How does a binder cover exposed hydrophobic side chains when acidic residues lie right beside them? That is the problem posed by this largely helical site on a DUF982 domain-containing protein from Hyphomicrobiales. The binder is a nanobody, and all structures and binding outcomes here come from computation, not measurement.

Target sequence: MRDSWETPVKVMFNGDTRDSASTMDAADCVFSCCPEESGPVYDTAMRCFAEVFDERQSPTKARDAFVELIESSPSIEIVATR

Starting nanobody: QVQLVESGGGLVQAGGSLRLSCAASGFTSSKIIIHWYRQAPGKEREWVAAIISGYPSAHYADSVKGRFTISRDNAKNTVYLQMNSLKPEDTAVYYCNVVTQDRDGRVDNYWGQGTQVTVSA

Computed backbone of the complex, before any changes:
Amino acid sequence: MRDSWETPVKVMFNGDTRDSASTMDAADCVFSCCPEESGPVYDTAMRCFAEVFDERQSPTKARDAFVELIESSPSIEIVATR
Amino acid sequence: QVQLVESGGGLVQAGGSLRLSCAASGFTSSKIIIHWYRQAPGKEREWVAAIISGYPSAHYADSVKGRFTISRDNAKNTVYLQMNSLKPEDTAVYYCNVVTQDRDGRVDNYWGQGTQVTVSA
């Protein structure tokens, strides 16, 4: 099962940076950086991640959902998208 | 090798509580995400809650936040879903789902057989 993005998403949370290059990386980031996140953007992202893992959605859609979630979060910043 | 065993489903009246269990063993991966899903008759499977190994945080769908609590007992390799203030719309088959990533970055997806939860008015 191939789960990788051509362009990683680099985020900064509390002064720490990390790269997400897959749906699994994005889920790990949300679990570690966004423990109290909620709302429709958050629900959409979590559902999208689950659909990718169930092979019912493309990894590209998960990347888009992750970017939207991070952009809507006041505590997390996208540093670069490579 | 991987085993997922769900239990704890049943019939309960609205406002009641149930505690579901998911015993998950046989995983050798360092990164494991455990989900609860549910599926009502005639509807698509819906994500409910999730927890990742190595992190204390838990995540919930808005429809259950404040009513359901996911927790983990590492000694028993078991994840629980405590369901309080149950409503008839919570009636569904609840599934345990485990996603693993191995050291080569390979992702695998495992499903339990499901446990029925029925909430009567």

Residues are numbered sequentially along each chain, not by an antibody scheme. Mutations are always in the nanobody, and each variant is built on and compared with the running best, initially the starting design.

## Tyr55Asn

In CDR2, Tyr55 hydrogen-bonds to target Asp28 and touches Ser32. What does Tyr55Asn do?

Predicted affinity is about the same, so tyrosine stays. Asn55 hydrogen-bonds to target Ser32 and the Phe31 backbone, which may compensate for the lost bond.

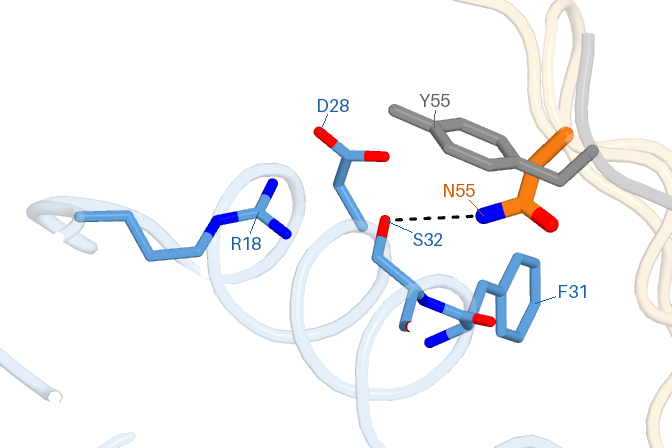
Tyr55Asn near target Arg18, Asp28, Phe31 and Ser32, with the old side chain gray, the new one orange and target residues blue. Dashes in these pictures mark polar contacts in a single prediction; the text goes by what most predictions agree on, which may be fewer bonds.

## Ala58Pro

What follows from Ala58Pro, at a residue that only grazes target Pro35?

The rank hardly moves, and the mutation is dropped. Pro58 makes no lasting target contact, suggesting a peripheral position.

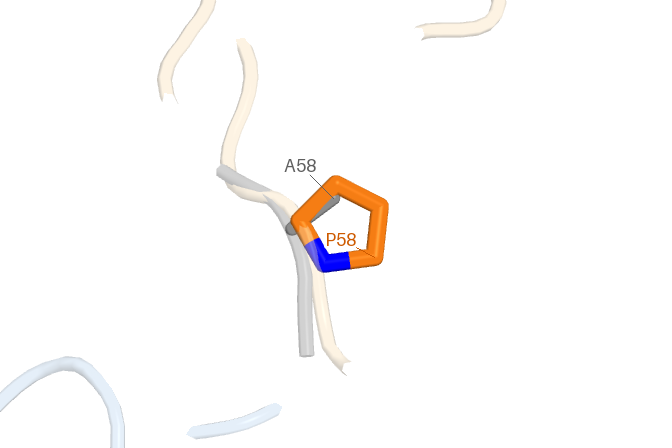
Ala58Pro, with no target residue near enough to draw.

## Ile32Thr/Ser57Thr

Binder Ile32 has no stable target contact, while Ser57 hydrogen-bonds to the target's Phe31 backbone and touches Pro35. How does Ile32Thr/Ser57Thr fare?

It ranks about level and is not kept. Thr32 brushes target Met24, and Thr57 retains the Pro35 contact without the hydrogen bond, which seems dispensable.

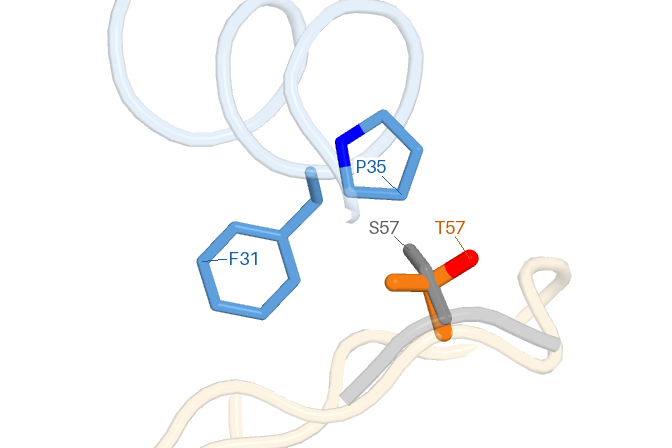
Ser57Thr beside target Phe31 and Pro35.

## Ala58Phe/Val99Ser

Ala58 skims target Pro35, and Val99 in CDR3 rests against target Met24 and Phe53. What happens with Ala58Phe/Val99Ser?

The modelled interaction gets weaker, and no reliable pose emerges. Serine may suit the hydrophobic patch poorly, but the bulky Phe58 could also be responsible.

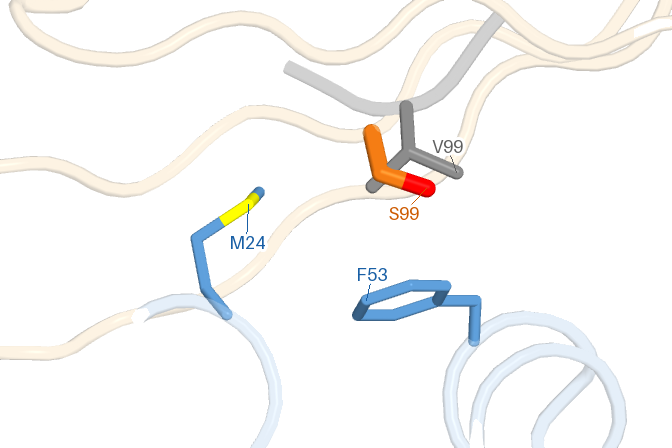
Val99Ser with target Met24 and Phe53.

## Tyr55Phe

What if Tyr55Phe removes the hydroxyl from the tyrosine that bonds to target Asp28 and touches Ser32?

Predicted affinity is lower. The pose is too uncertain to read, but since asparagine was tolerated, hydrogen bonding may matter more here than the ring.

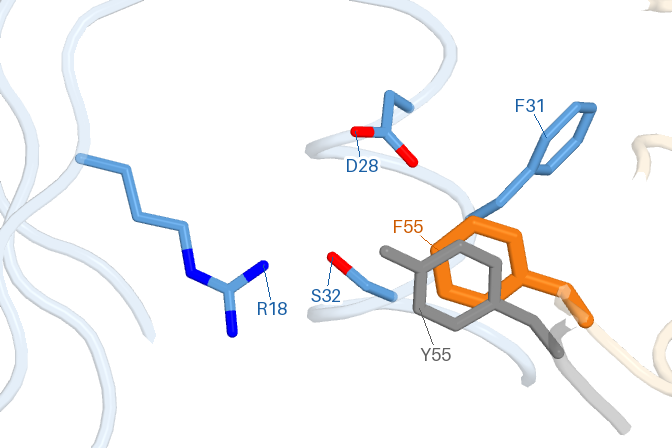
Tyr55Phe among target Arg18, Asp28, Phe31 and Ser32.

## Ile52Val/Asn109Asp

Ile52 lies against target Asp28 and Phe31, and Asn109 hydrogen-bonds to target Asp54 and the Phe53 backbone. Where does Ile52Val/Asn109Asp rank?

It ranks lower, with no dependable pose. Asp109 might repel target Asp54, and valine might pack less fully, but the effects cannot be separated.

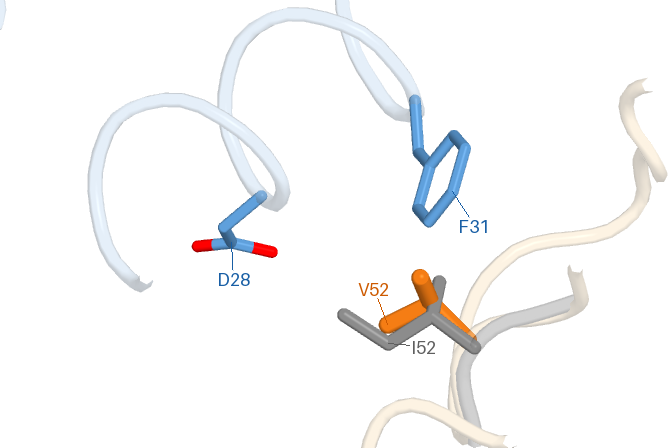
Ile52Val beside target Asp28 and Phe31.

## Lys31Arg/Ile52Met

In CDR1, Lys31 touches target Met24 and forms a salt bridge with Asp28, while binder Ile52 meets target Asp28 and Phe31. What comes of Lys31Arg/Ile52Met?

Predicted affinity is far higher, making this the running best. Arg31 bridges to target Asp25 as well as Asp28, and Met52 keeps isoleucine's partners. Arginine's broad charged group or methionine's flexibility could explain the gain, though neither is tested alone.

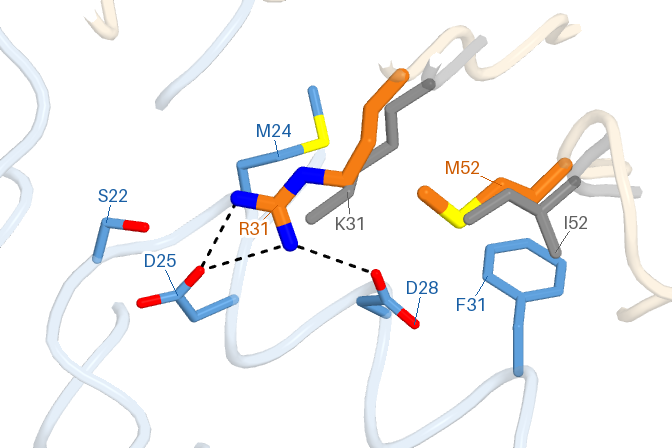
Lys31Arg/Ile52Met with target Met24, Asp25, Asp28 and Phe31.

## Ala50Met/Ser57Thr

Binder Ala50 and Ser57 now only brush target Phe31. What is the effect of Ala50Met/Ser57Thr?

The modelled interaction gets stronger, and both mutations carry forward. Met50 reaches target Phe31, Met46 and Ala50, while Thr57 meets target Pro35. Methionine plausibly fills hydrophobic space that alanine left empty.

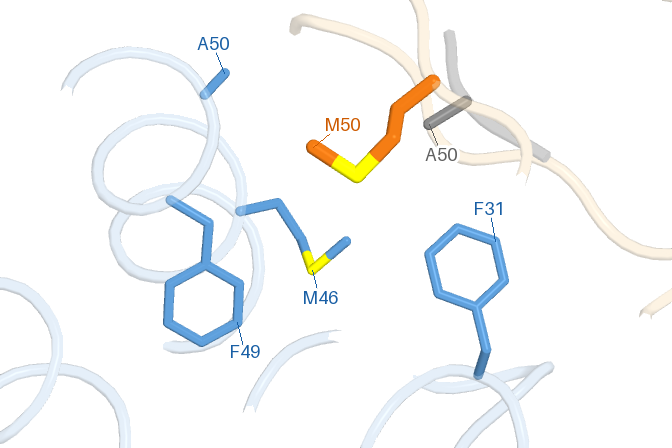
Ala50Met among target Phe31, Met46, Phe49 and Ala50.

## Ile33Phe/Val99Pro

Ile33 contacts target Met24 and Phe53, the latter shared with binder Val99. How does Ile33Phe/Val99Pro compare?

It ranks far lower. Phe33 spreads over target Met24, Ala27, Asp28 and Phe31, and Pro99 touches target Met24 and Phe53, so the contacts do not explain the drop. Crowding or backbone strain is possible.

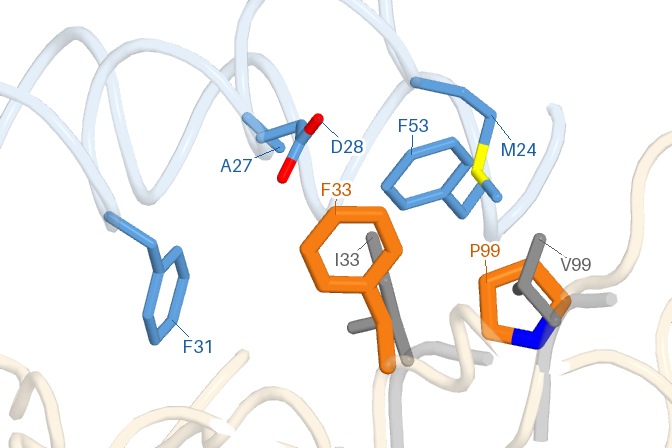
Ile33Phe/Val99Pro with target Met24, Ala27, Asp28, Phe31 and Phe53.

## Tyr55Leu

Tyr55 bonds to target Asp28 and lies against Phe31 and Ser32. What does Tyr55Leu change?

Predicted affinity is lower. Leucine keeps only the Phe31 contact, again suggesting that this spot needs a polar group.

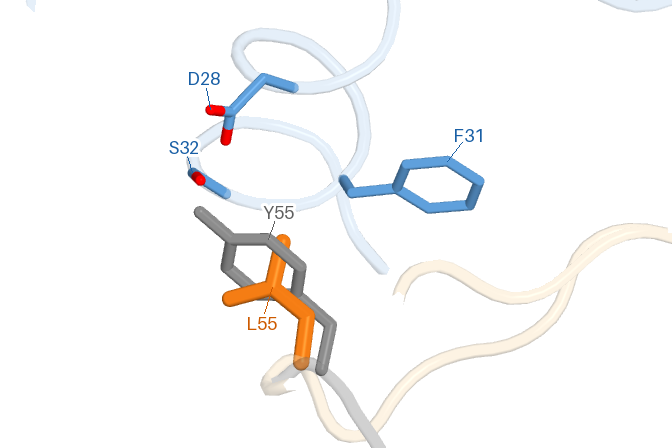
Tyr55Leu near target Asp28, Phe31 and Ser32.

## His59Leu

His59 hydrogen-bonds to target Tyr42 and contacts Phe31, Pro35 and Met46. Does His59Leu alter the ranking?

Not appreciably, and histidine stays. Leucine loses Tyr42 but keeps the other partners, so packing may be this position's main job.

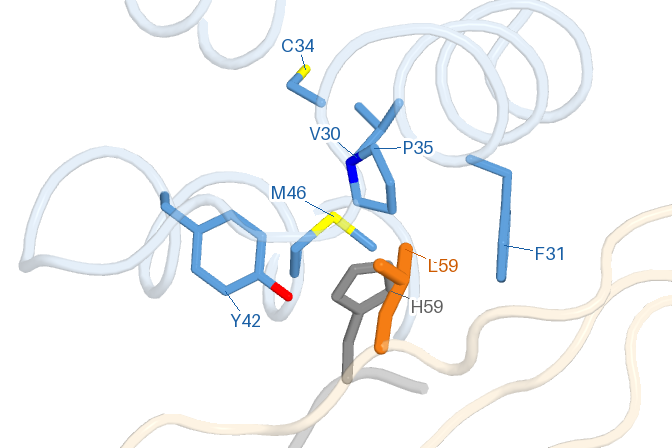
His59Leu among target Phe31, Pro35, Tyr42 and Met46.

## Met50Ala/Arg106Tyr

Met50 sits against target Phe31, Met46 and Ala50, whereas Arg106 in CDR3 has no regular target partner. What does Met50Ala/Arg106Tyr yield?

The modelled interaction gets weaker. The new alanine reaches only target Phe31, and Tyr106 grazes target Met1 and Arg2. Lost hydrophobic packing is a likely cause.

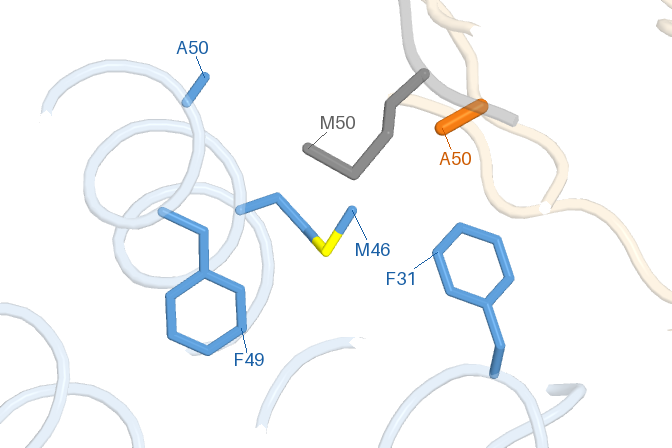
Met50Ala with target Phe31, Met46, Phe49 and Ala50.

## Arg31Pro/Asp104Ser

Arg31 pairs with target Asp25 and Asp28 and touches Met24, while binder Asp104 makes no lasting contact. How does Arg31Pro/Asp104Ser fare?

Predicted affinity is essentially unchanged, and the running best stands. Neither new residue holds a target contact, but binder Ile32 picks up target Met24. The salt bridges may matter less than they appear to, or new contacts may offset their loss.

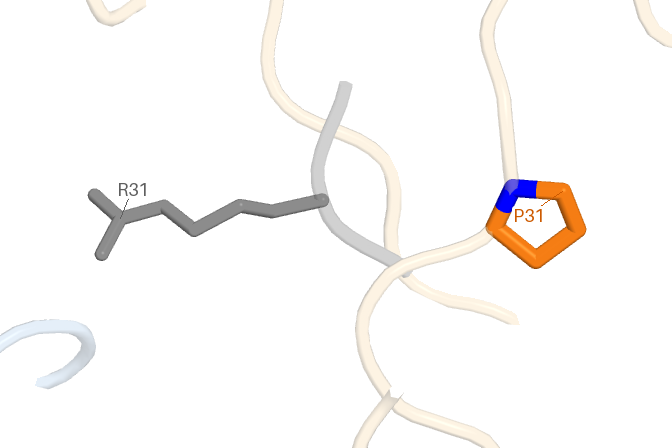
Arg31Pro, with the old binder laid onto the new pose and no target residue near enough to draw.

## Arg106Tyr

Arg106 has no steady hold on the target. What does Arg106Tyr do alone?

It ranks higher and becomes the running best. Tyr106 lies against target Arg2, binder Gly105 forms a backbone-to-backbone hydrogen bond with target Asp3, and binder Val107 reaches target Met24. CDR3 appears to settle along the target's N-terminus. This also points to Met50Ala as the liability in the earlier pair.

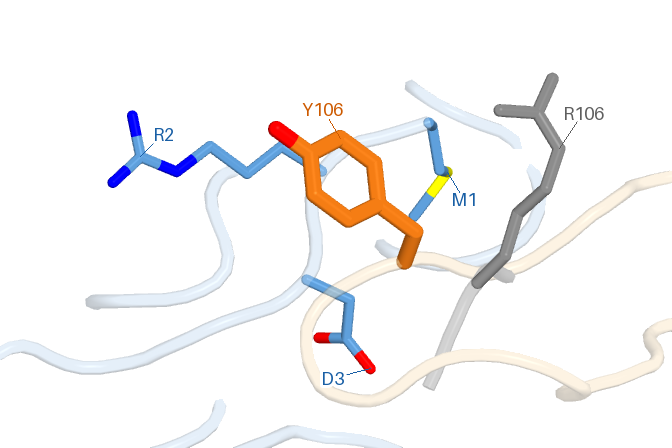
Arg106Tyr beside target Met1, Arg2 and Asp3.

## Tyr55Thr/Val99Pro

Tyr55 engages target Asp28, Phe31 and Ser32, and Val99 touches target Phe53. What follows from Tyr55Thr/Val99Pro?

Predicted affinity is much lower, and the pose is uncertain. Threonine may be too short to replace tyrosine's bond, or proline may distort the base of CDR3.

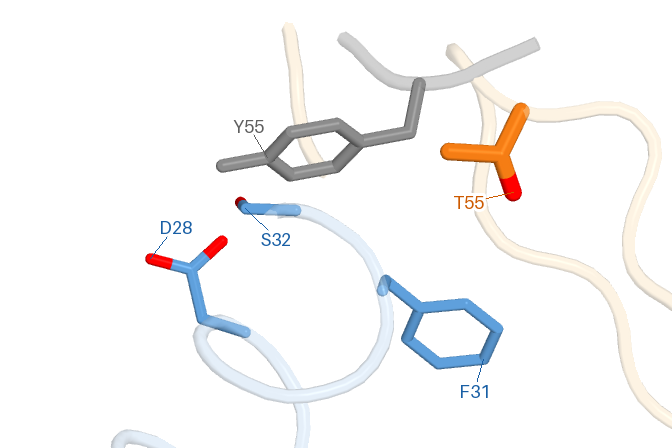
Tyr55Thr with target Asp28, Phe31 and Ser32.

## Val107Phe/Asn109Phe

Val107 bonds to the target's Met1 backbone and touches Asp3 and Met24, while Asn109 bonds to the target's Phe53 backbone. What about Val107Phe/Asn109Phe?

The modelled interaction gets much weaker. Phe107 keeps valine's contacts and adds target Phe53, while Phe109 touches target Met1, Phe53 and Glu55 without the hydrogen bond. That loss, or excess bulk, may outweigh the added packing.

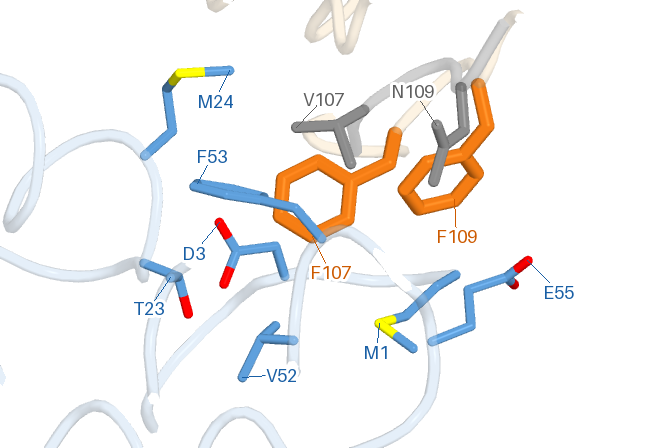
Val107Phe/Asn109Phe among target Met1, Asp3, Met24, Phe53 and Glu55.

## Met50Phe/Tyr55Val

Met50 contacts target Phe31, Met46 and Ala50, and Tyr55 meets target Asp28, Phe31 and Ser32. Where does Met50Phe/Tyr55Val land?

It ranks far lower. Phe50 misses target Ala50, and Val55 keeps only target Phe31. Losing the Asp28 bond probably contributes, though a rigid ring at position 50 may also fit poorly.

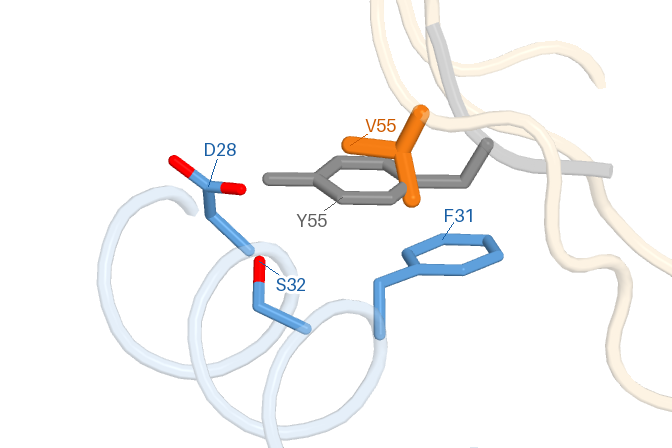
Tyr55Val near target Asp28, Phe31 and Ser32.

## Ala58Gly/His59Leu

Ala58 has no stable target partner, while His59 bonds to target Tyr42 and touches Phe31 and Met46. What results from Ala58Gly/His59Leu?

The rank is much the same, so neither is kept. Gly58 skims target Phe31 and Pro35, and Leu59 contacts target Val30, Phe31, Pro35 and Met46, perhaps trading the hydrogen bond for packing.

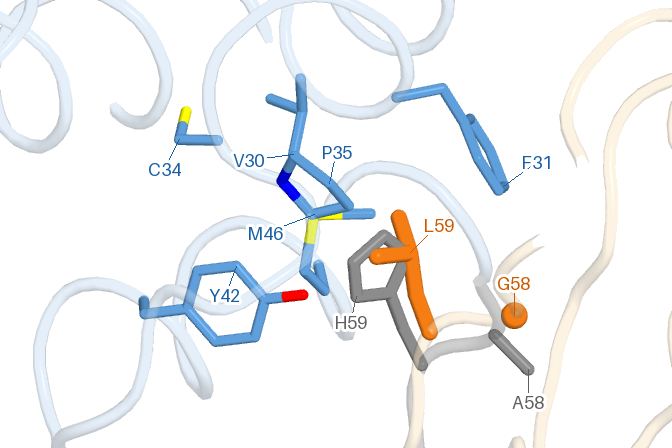
Ala58Gly/His59Leu with target Val30, Phe31, Pro35, Tyr42 and Met46.

## Ile33Asn/Tyr55Phe

Ile33 rests on target Met24 and Phe53, and Tyr55 bonds to target Asp28 beside Phe31 and Ser32. How does Ile33Asn/Tyr55Phe compare?

Predicted affinity is far lower, with no trustworthy pose. Tyr55Phe was already unfavorable alone, and a polar residue facing the hydrophobic patch may add to the cost.

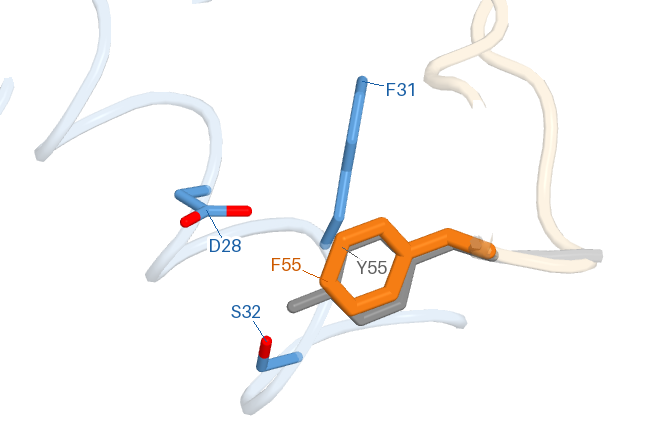
Tyr55Phe beside target Asp28, Phe31 and Ser32.

## What does this target want from a binder?

The best design overall carries Lys31Arg/Ala50Met/Ile52Met/Ser57Thr/Arg106Tyr. It ranks far higher than the start, and its interface is confidently predicted.

Final sequence: QVQLVESGGGLVQAGGSLRLSCAASGFTSSRIIIHWYRQAPGKEREWVAMIMSGYPTAHYADSVKGRFTISRDNAKNTVYLQMNSLKPEDTAVYYCNVVTQDRDGYVDNYWGQGTQVTVSA

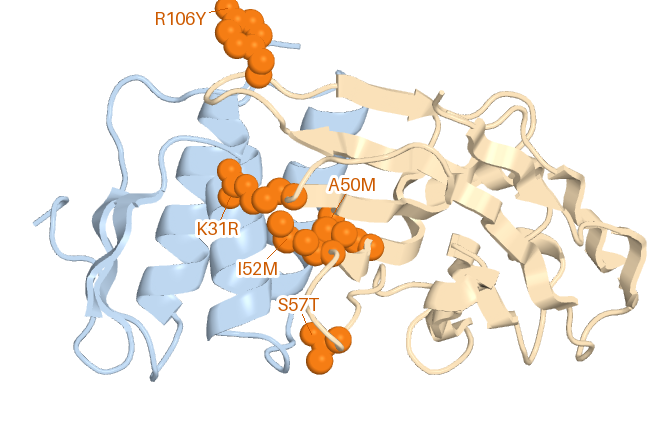
The whole final complex, with the target pale blue, the binder pale orange and side chains that differ from the start as orange spheres.

The predictions favor flexible hydrophobic side chains around target Phe31. The clearest case is binder Met50, which also reaches target Met46 and Ala50. Met52 arrives with Arg31 in a large gain, although that arginine's salt bridges appear replaceable. Binder Ile33 and Val99 cover the target's Met24 and Phe53 patch with modest aliphatic side chains, while framework Tyr37 and Trp47 lie over target Ala50.

Around this core, the predictions favor a hydrogen-bonding side chain at binder position 55 that can reach target Asp28 or Ser32, and tyrosine at 106 against the target's N-terminus. Binder position 59 accepts histidine or leucine, and 58 tolerates small residues.

The predictions argue against nonpolar replacements for Tyr55 and against shrinking Met50 to alanine. With less certainty, because these mutations come only in pairs, they also disfavor phenylalanine or asparagine at binder position 33, proline or serine at 99, aspartate at 109, and phenylalanine at 50, 107 or 109. Touching more of the target does not by itself raise predicted affinity.